Mutating a minibinder against the endoribonuclease YbeY

The target was endoribonuclease YbeY from an Anaerolineae bacterium. All structures and outcomes here were computed by a structure prediction model, and none was measured.

Target sequence: MRETKGSEGIEARPPRINVQVAPRFQGAVDEEALRRAAAAALSHEGVEAVAELSVMVTDDETIRELNRHFRGVDAPTDVLAFGTGDEGAFVFAPEELPYLGDVVISYPRARSQAEEMGHSVEDELNLLVVHGVLHLLGYDDQEEAEARRMREKEEAILRLL

Starting design: EEEEEEEEEERRELRRLLREIRRLLRIAIQDPDAREEALRRIGEIPSRYGVEGYIYYDPRSNRRFAFFRVDERKSLRALRRR

The two are predicted to dock like this:
């Protein structure tokens, strides 16, 4: 008689997290910390399957232009999440990792926000990364009940860092 | 069968376009000399298919968030209409 537990032991590959920081900010940003924050969010949410995402740190002008091109609002934002998310899931070639999307952060905005909130820039960047990753995973904070659930997840994940 | 092949071909086209957006984003962030051109090209790609997004302001944290995602069904329809 064969055991039926084997299906849950299927091999999982670690997610691939690409971190890219605009040259002018590379000395001010701990890239490994950003990678850890994104990985913590994925792990907390049970993402064990093969997946890829990018965390990008840039300036106000670049994120403002991305915001304008994608939504038509000419305004600065603290973070932009560009997801490939789908209800009908893209089917990638067997040798490719599914790509969850991009989290794009404005460093000047993060610095200003950290000063206003009274915490470090590293704390702010971790929060923005975790928030963006949760959006890539499909969480939504437009409605109060979902926003509360998302904040609870953010707090839990940030405590692991 | 024939419909499945057409949908798969359109999905491959969409995947190629999304990889191009990702490539251009990397360039815009890493290469100051190529940034303006990369951003211009990124702006041209989304106008061809169904990118959806929203922006909201959170008064509790005083932060403005933007979220954009590609709606596969809407994107495939946009590719067919060109």
């Amino acid at each position: 008689m064969r055991e039926t537990k084997g299906s849950e032991g299927i091999e999982a590959r670690p997610p691939r997290i690409n971190v890219q920081v605009a040259p002018r900010f590379q000395g001010a940003v701990d890239e490994e910390a950003l990678r850890r924050a994104a990985a913590a969010a994925l792990s907390h949410e049970g993402v064990e399957a093969v997946a890829e995402l990018s965390v990008m740190v840039t300036d106000d002008e670049t994120i403002r232009e991305l915001n304008r091109h994608f939504r038509g609002v000419d305004a600065p934002t603290d973070v932009l999440a560009f997801g490939t998310g789908d209800e009908g899931a893209f089917v990638f070639a067997p040798e490719e990792l599914p790509y969850l999307g991009d989290v794009v952060i404005s460093y000047p905005r993060a610095r200003s926000q950290a000063e206003e909130m009274g915490h470090s820039v590293e704390d702010e960047l971790n929060l923005l990364v975790v928030h963006g990753v949760l959006h890539l995973l499909g969480y939504d904070d437009q409605e109060e009940a979902e926003a509360r659930r998302m904040r609870e997840k953010e707090e839990a994940i940030l405590r692991l860092l | 069968e024939e419909e499945e092949e057409e949908e798969e071909e359109e999905r491959r086209e969409l995947r190629r376009l999304l990889r191009e957006i990702r490539r251009l984003l990397r360039i815009a962030i890493q290469d100051p000399d190529a940034r303006e051109e990369a951003l211009r090209r990124i702006g041209e790609i989304p106008s061809r298919y169904g990118v959806e997004g929203y922006i909201y302001y959170d008064p509790r944290s005083n932060r403005r968030f933007a979220f954009f995602r590609v709606d596969e069904r809407k994107s495939l329809r946009a590719l067919r209409r060109r």

The 82-residue starting design had three helices and two strands. Its second strand, residues 62 to 70, paired backbone to backbone with the target between Asp78 and Gly83. Its first helix lay across the target's Gln20, Met56 and Phe90, while its second rested on Leu66 and Phe70. Each candidate was built on the baseline, the best design up to that point.

1. Per the model, Y56Q+R64F probably lowered affinity. The binder's Tyr56 had hydrogen-bonded to the target's His131, His135 and Asp141, while Arg64 lay against Thr77 and bonded through its backbone to Asp78. The candidate could not be placed reliably on the target, so there were no new contacts to show which mutation mattered.

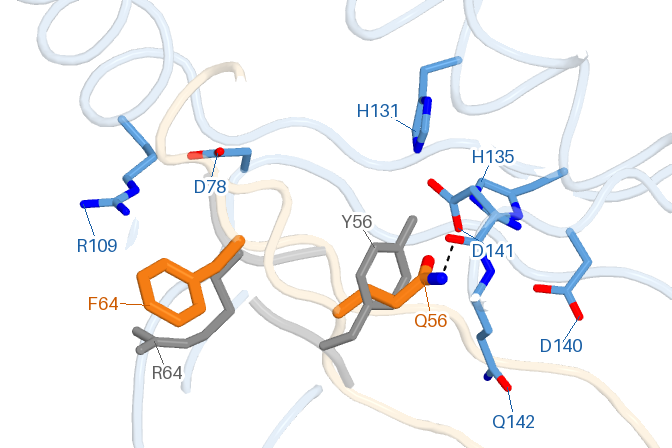
Y56Q+R64F near the target's Asp78, His131, His135 and Asp141, with old side chains gray, new ones orange and target residues blue. In every panel, a dashed line is a polar contact in that particular model; a bond that most other predictions lack is treated as absent in the text.

2. The predicted effect of A28V+F67V on binding was strongly positive. The binder's Ala28 had lacked a consistent contact, and valine only grazed the target's Thr62. At position 67, valine kept phenylalanine's contact with the target's His135 but gave up Ala81. Valine favors strands and may have fitted the paired strand better, though neither mutation was tested alone. Both entered the baseline.

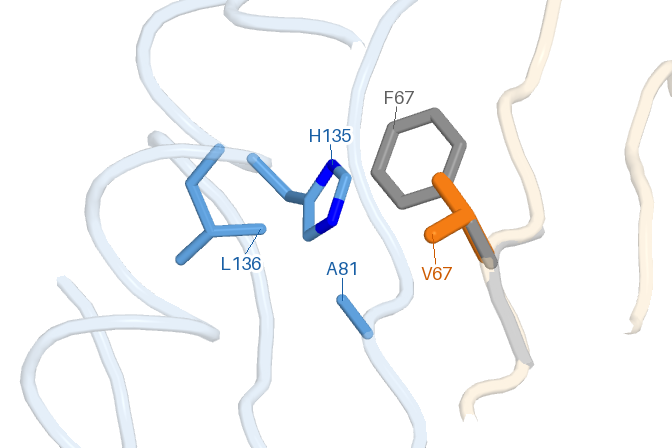
F67V beside the target's Ala81, His135 and Leu136.

3. With L14I+Y54T, the complex was expected to form less readily. The binder's Leu14 had rested on the target's Phe90, whereas isoleucine found no stable partner. Tyr54 had hydrogen-bonded to the target's Asp140 and leaned on Gln142, but threonine, perhaps too short, lost the bond and only brushed Gln142.

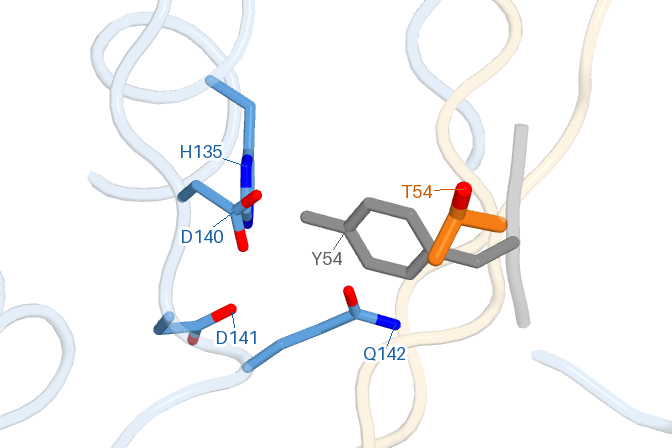
Y54T with the target's Asp140, Asp141 and Gln142.

4. The binder bearing V70T fell far below the baseline in the prediction. Threonine kept valine's backbone pairing with the target's Gly83 but lost its contact with Phe90, as did the binder's Leu14 and Leu18. Since the two side chains are similar in shape, the likely problem was a polar hydroxyl in a hydrophobic spot.

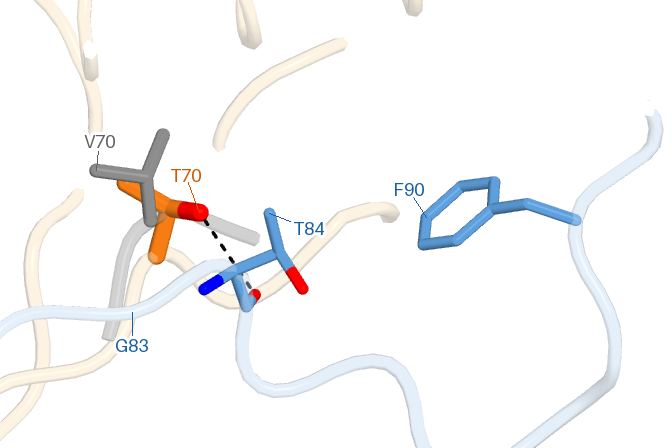
V70T among the target's Gly83, Thr84 and Phe90.

5. The binder with R60N+R63L was predicted to bind far more weakly than the baseline. Its Arg60, in the loop between the strands, had formed a salt bridge with the target's Glu144, and Arg63 another with Glu124. Asn60 instead touched the target's Arg151, while Leu63 stayed against Asp78 and Gln113 and traded Leu127 for Leu128. Nonpolar contact apparently could not replace the lost charge pairing.

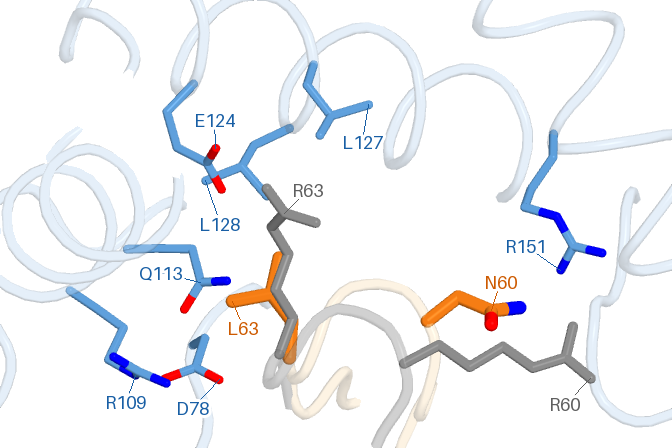
R60N+R63L with the target's Asp78, Gln113, Glu124 and Arg151.

6. According to the model, F65Y+A66M probably weakened binding. Both strand positions kept their contacts, with Tyr65 also reaching the target's Leu128 and Met66 reaching Arg71. Meanwhile, the binder's first helix lost contacts with the target's Phe90, Val91 and Phe92. The added bulk may have shifted the binder, but the contacts gave no clear explanation.

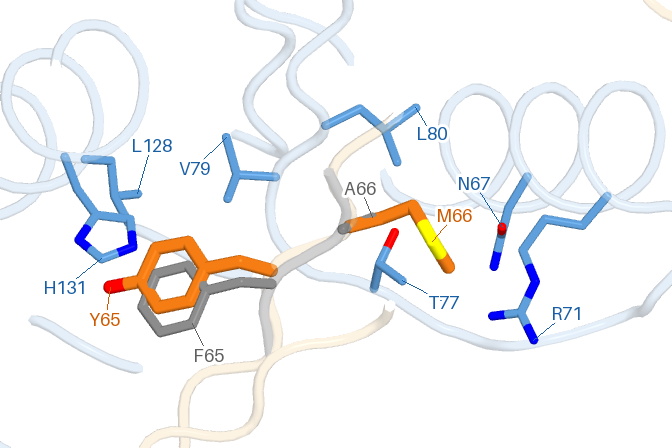
F65Y+A66M near the target's Arg71, Val79, Leu80 and His131.

7. The computed effect of R35A+R60E was strongly negative, and the model found no trustworthy arrangement for the complex. The binder's Arg35, on the second helix, had hydrogen-bonded to the target's Thr62, which an alanine side chain cannot do. Glutamate at position 60 would also repel Arg60's former partner, the target's Glu144. Either change could have been responsible.

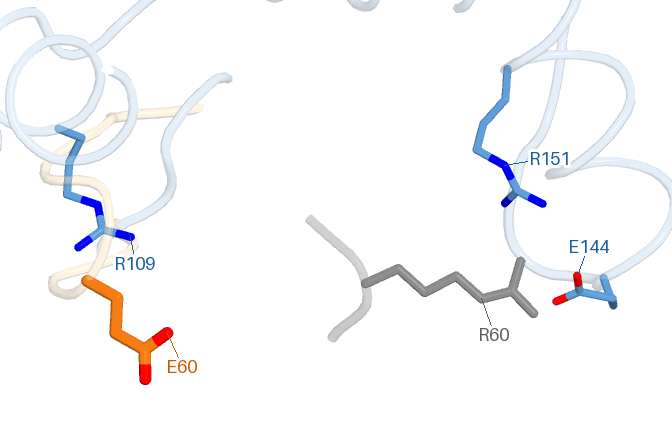
R60E laid onto the baseline's pose, with the target's Arg109, Glu144 and Arg151.

8. After I29F, the complex was predicted to form much less readily. The binder's Ile29, on the first helix, had nestled against the target's Ala22, Met56 and Thr58. Phenylalanine exchanged Ala22 for Val57, and the binder's Arg26 lost the target's Gln20. The ring was probably too bulky to let the helix sit as before.

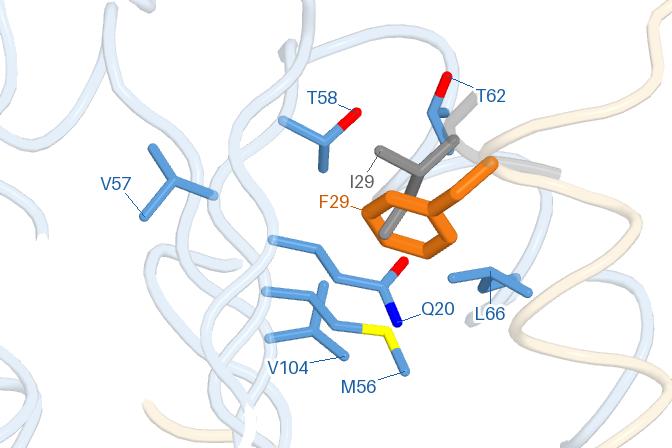
I29F against the target's Gln20, Met56, Val57 and Thr58.

9. The binder carrying V51L underperformed the baseline by a wide margin in the model. Its Val51, on the first strand, had only skimmed the target's Phe70, and leucine made no lasting contact. So small a local change did not explain the result, though leucine may have suited the binder's own fold less well.

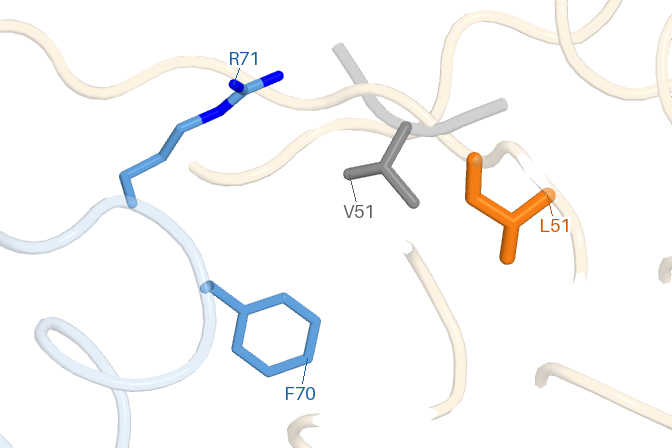
V51L near the target's Phe70 and Arg71.

10. With Y54R+R64Q, the binder was expected to bind much more weakly than the baseline. Arg54 replaced tyrosine's hydrogen bond to the target's Asp140 with a salt bridge but lost Gln142. Gln64 kept its backbone bonds to the target's Asp78, and bonded to Thr77 instead of resting against it. The binder's Arg60 also lost its salt bridge. The new polar contacts apparently did not make up for these losses.

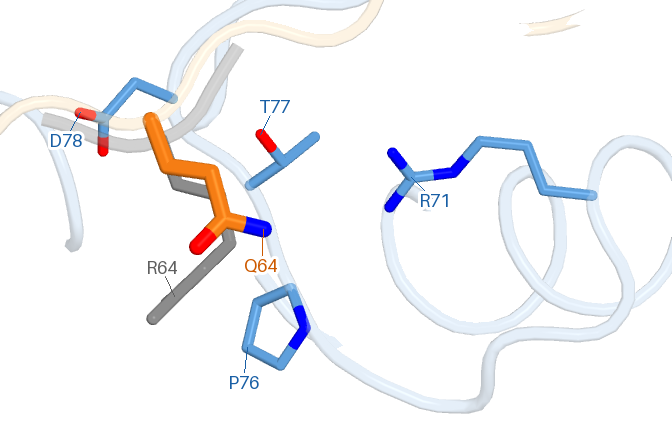
R64Q alongside the target's Pro76, Thr77 and Asp78.

11. Per the model, L14V+A66G probably left affinity about unchanged. The binder's Val14 lost the target's Phe90 and just reached Thr84. Gly66 gave up alanine's contacts with the target's Thr77 and Leu80 but still paired with Val79 and Ala81. A new salt bridge from the binder's Arg69 to Asp140 may have compensated. The result suggested that losing Phe90 did not by itself explain earlier setbacks. Neither mutation was kept.

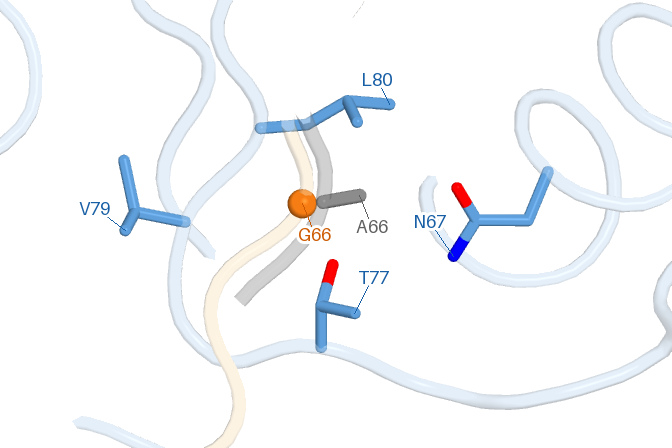
A66G next to the target's Thr77, Val79 and Leu80.

12. The modelled effect of I21F on binding was negative. Like isoleucine, phenylalanine at this first-helix position touched the target's Phe82, and it also reached Phe70. However, the binder's Leu18, Leu39 and Phe68 lost the target's Thr84, His69 and Arg71, respectively, suggesting that the ring crowded the interface.

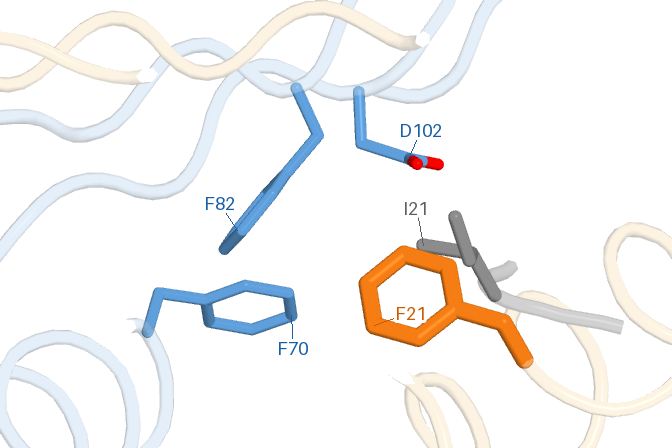
I21F with the target's Phe70, Phe82 and Asp102.

13. With F65Y+F68Y, the complex was expected to form more readily. Tyr65 touched the target's Val79 and His131 just as phenylalanine had. Tyr68 retained the ring's contacts with the target's Phe70, Arg71, Leu80 and Phe82 and added a hydrogen bond to Asn67. That bond was a plausible source of the gain, although F68Y was never tested alone. Both mutations joined the baseline.

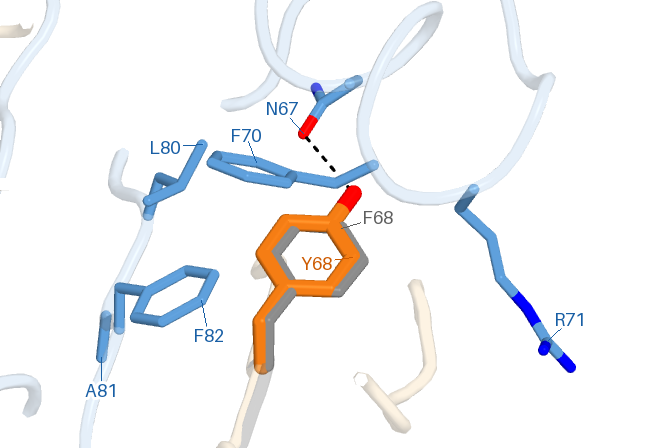
F68Y among the target's Asn67, Phe70, Arg71, Leu80 and Phe82.

14. The binder bearing V70L outperformed the baseline in the prediction. Leucine kept the contact with the target's Phe82 and the pairing with Gly83, though not with Gly85. The binder's Leu18 now also reached Phe82 and Gly83, while Arg60 lost its salt bridge. Together with V70T, this suggested that position 70 preferred a nonpolar side chain and had room for a larger one. V70L was carried forward.

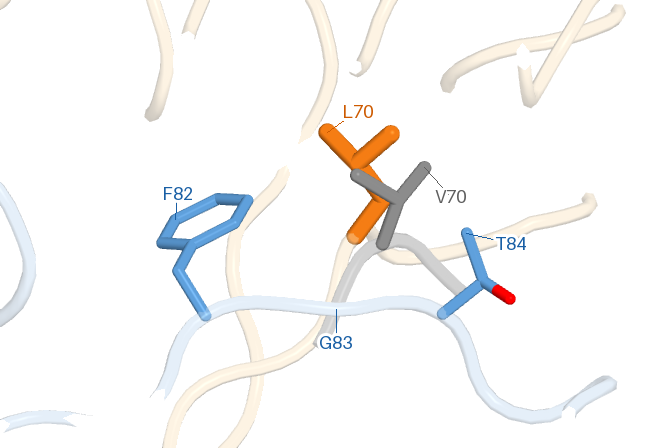
V70L beside the target's Phe82, Gly83 and Thr84.

15. The binder with Q30L roughly matched the baseline in predicted binding. At this first-helix position, leucine still touched the target's Gln20 but lost glutamine's hydrogen bond to the Val21 backbone. That bond apparently contributed little, and the mutation was not kept.

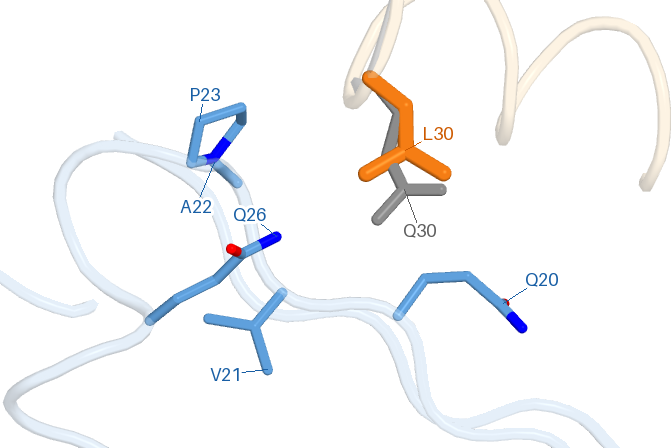
Q30L near the target's Gln20, Val21 and Ala22.

The best design overall was candidate 14, carrying A28V+F65Y+F67V+F68Y+V70L. It was predicted to bind far better than the starting design, with a confidently modelled interface.

Final design: EEEEEEEEEERRELRRLLREIRRLLRIVIQDPDAREEALRRIGEIPSRYGVEGYIYYDPRSNRRYAVYRLDERKSLRALRRR

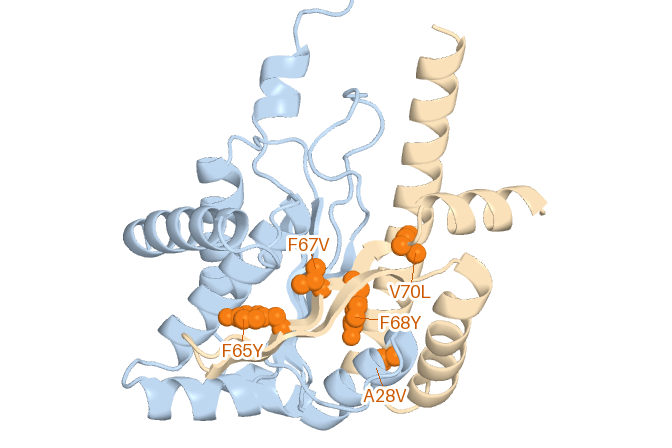
The final complex, with the target pale blue, the binder pale orange and the side chains that differ from the start as orange spheres.

For this target, the predictions favored a binder strand paired with the target's Asp78 to Gly83. Along that strand, the best design had tyrosine at 65, a small residue at 66, valine at 67, tyrosine at 68 reaching the target's Asn67, and nonpolar leucine at 70. Elsewhere on the binder, they favored isoleucine over phenylalanine at 21 and 29, and valine over leucine at 51.

The binder's Tyr54 and Tyr56, facing the target's Asp140 to Gln142, and its Arg35, Arg60, Arg63 and Arg64 looked worth keeping, though they were only ever changed in pairs. Positions 14 and 30 seemed more tolerant. The predictions argued against a polar side chain at 70, bulky rings at 21 and 29, and trading away the arginines that faced the target's acidic residues.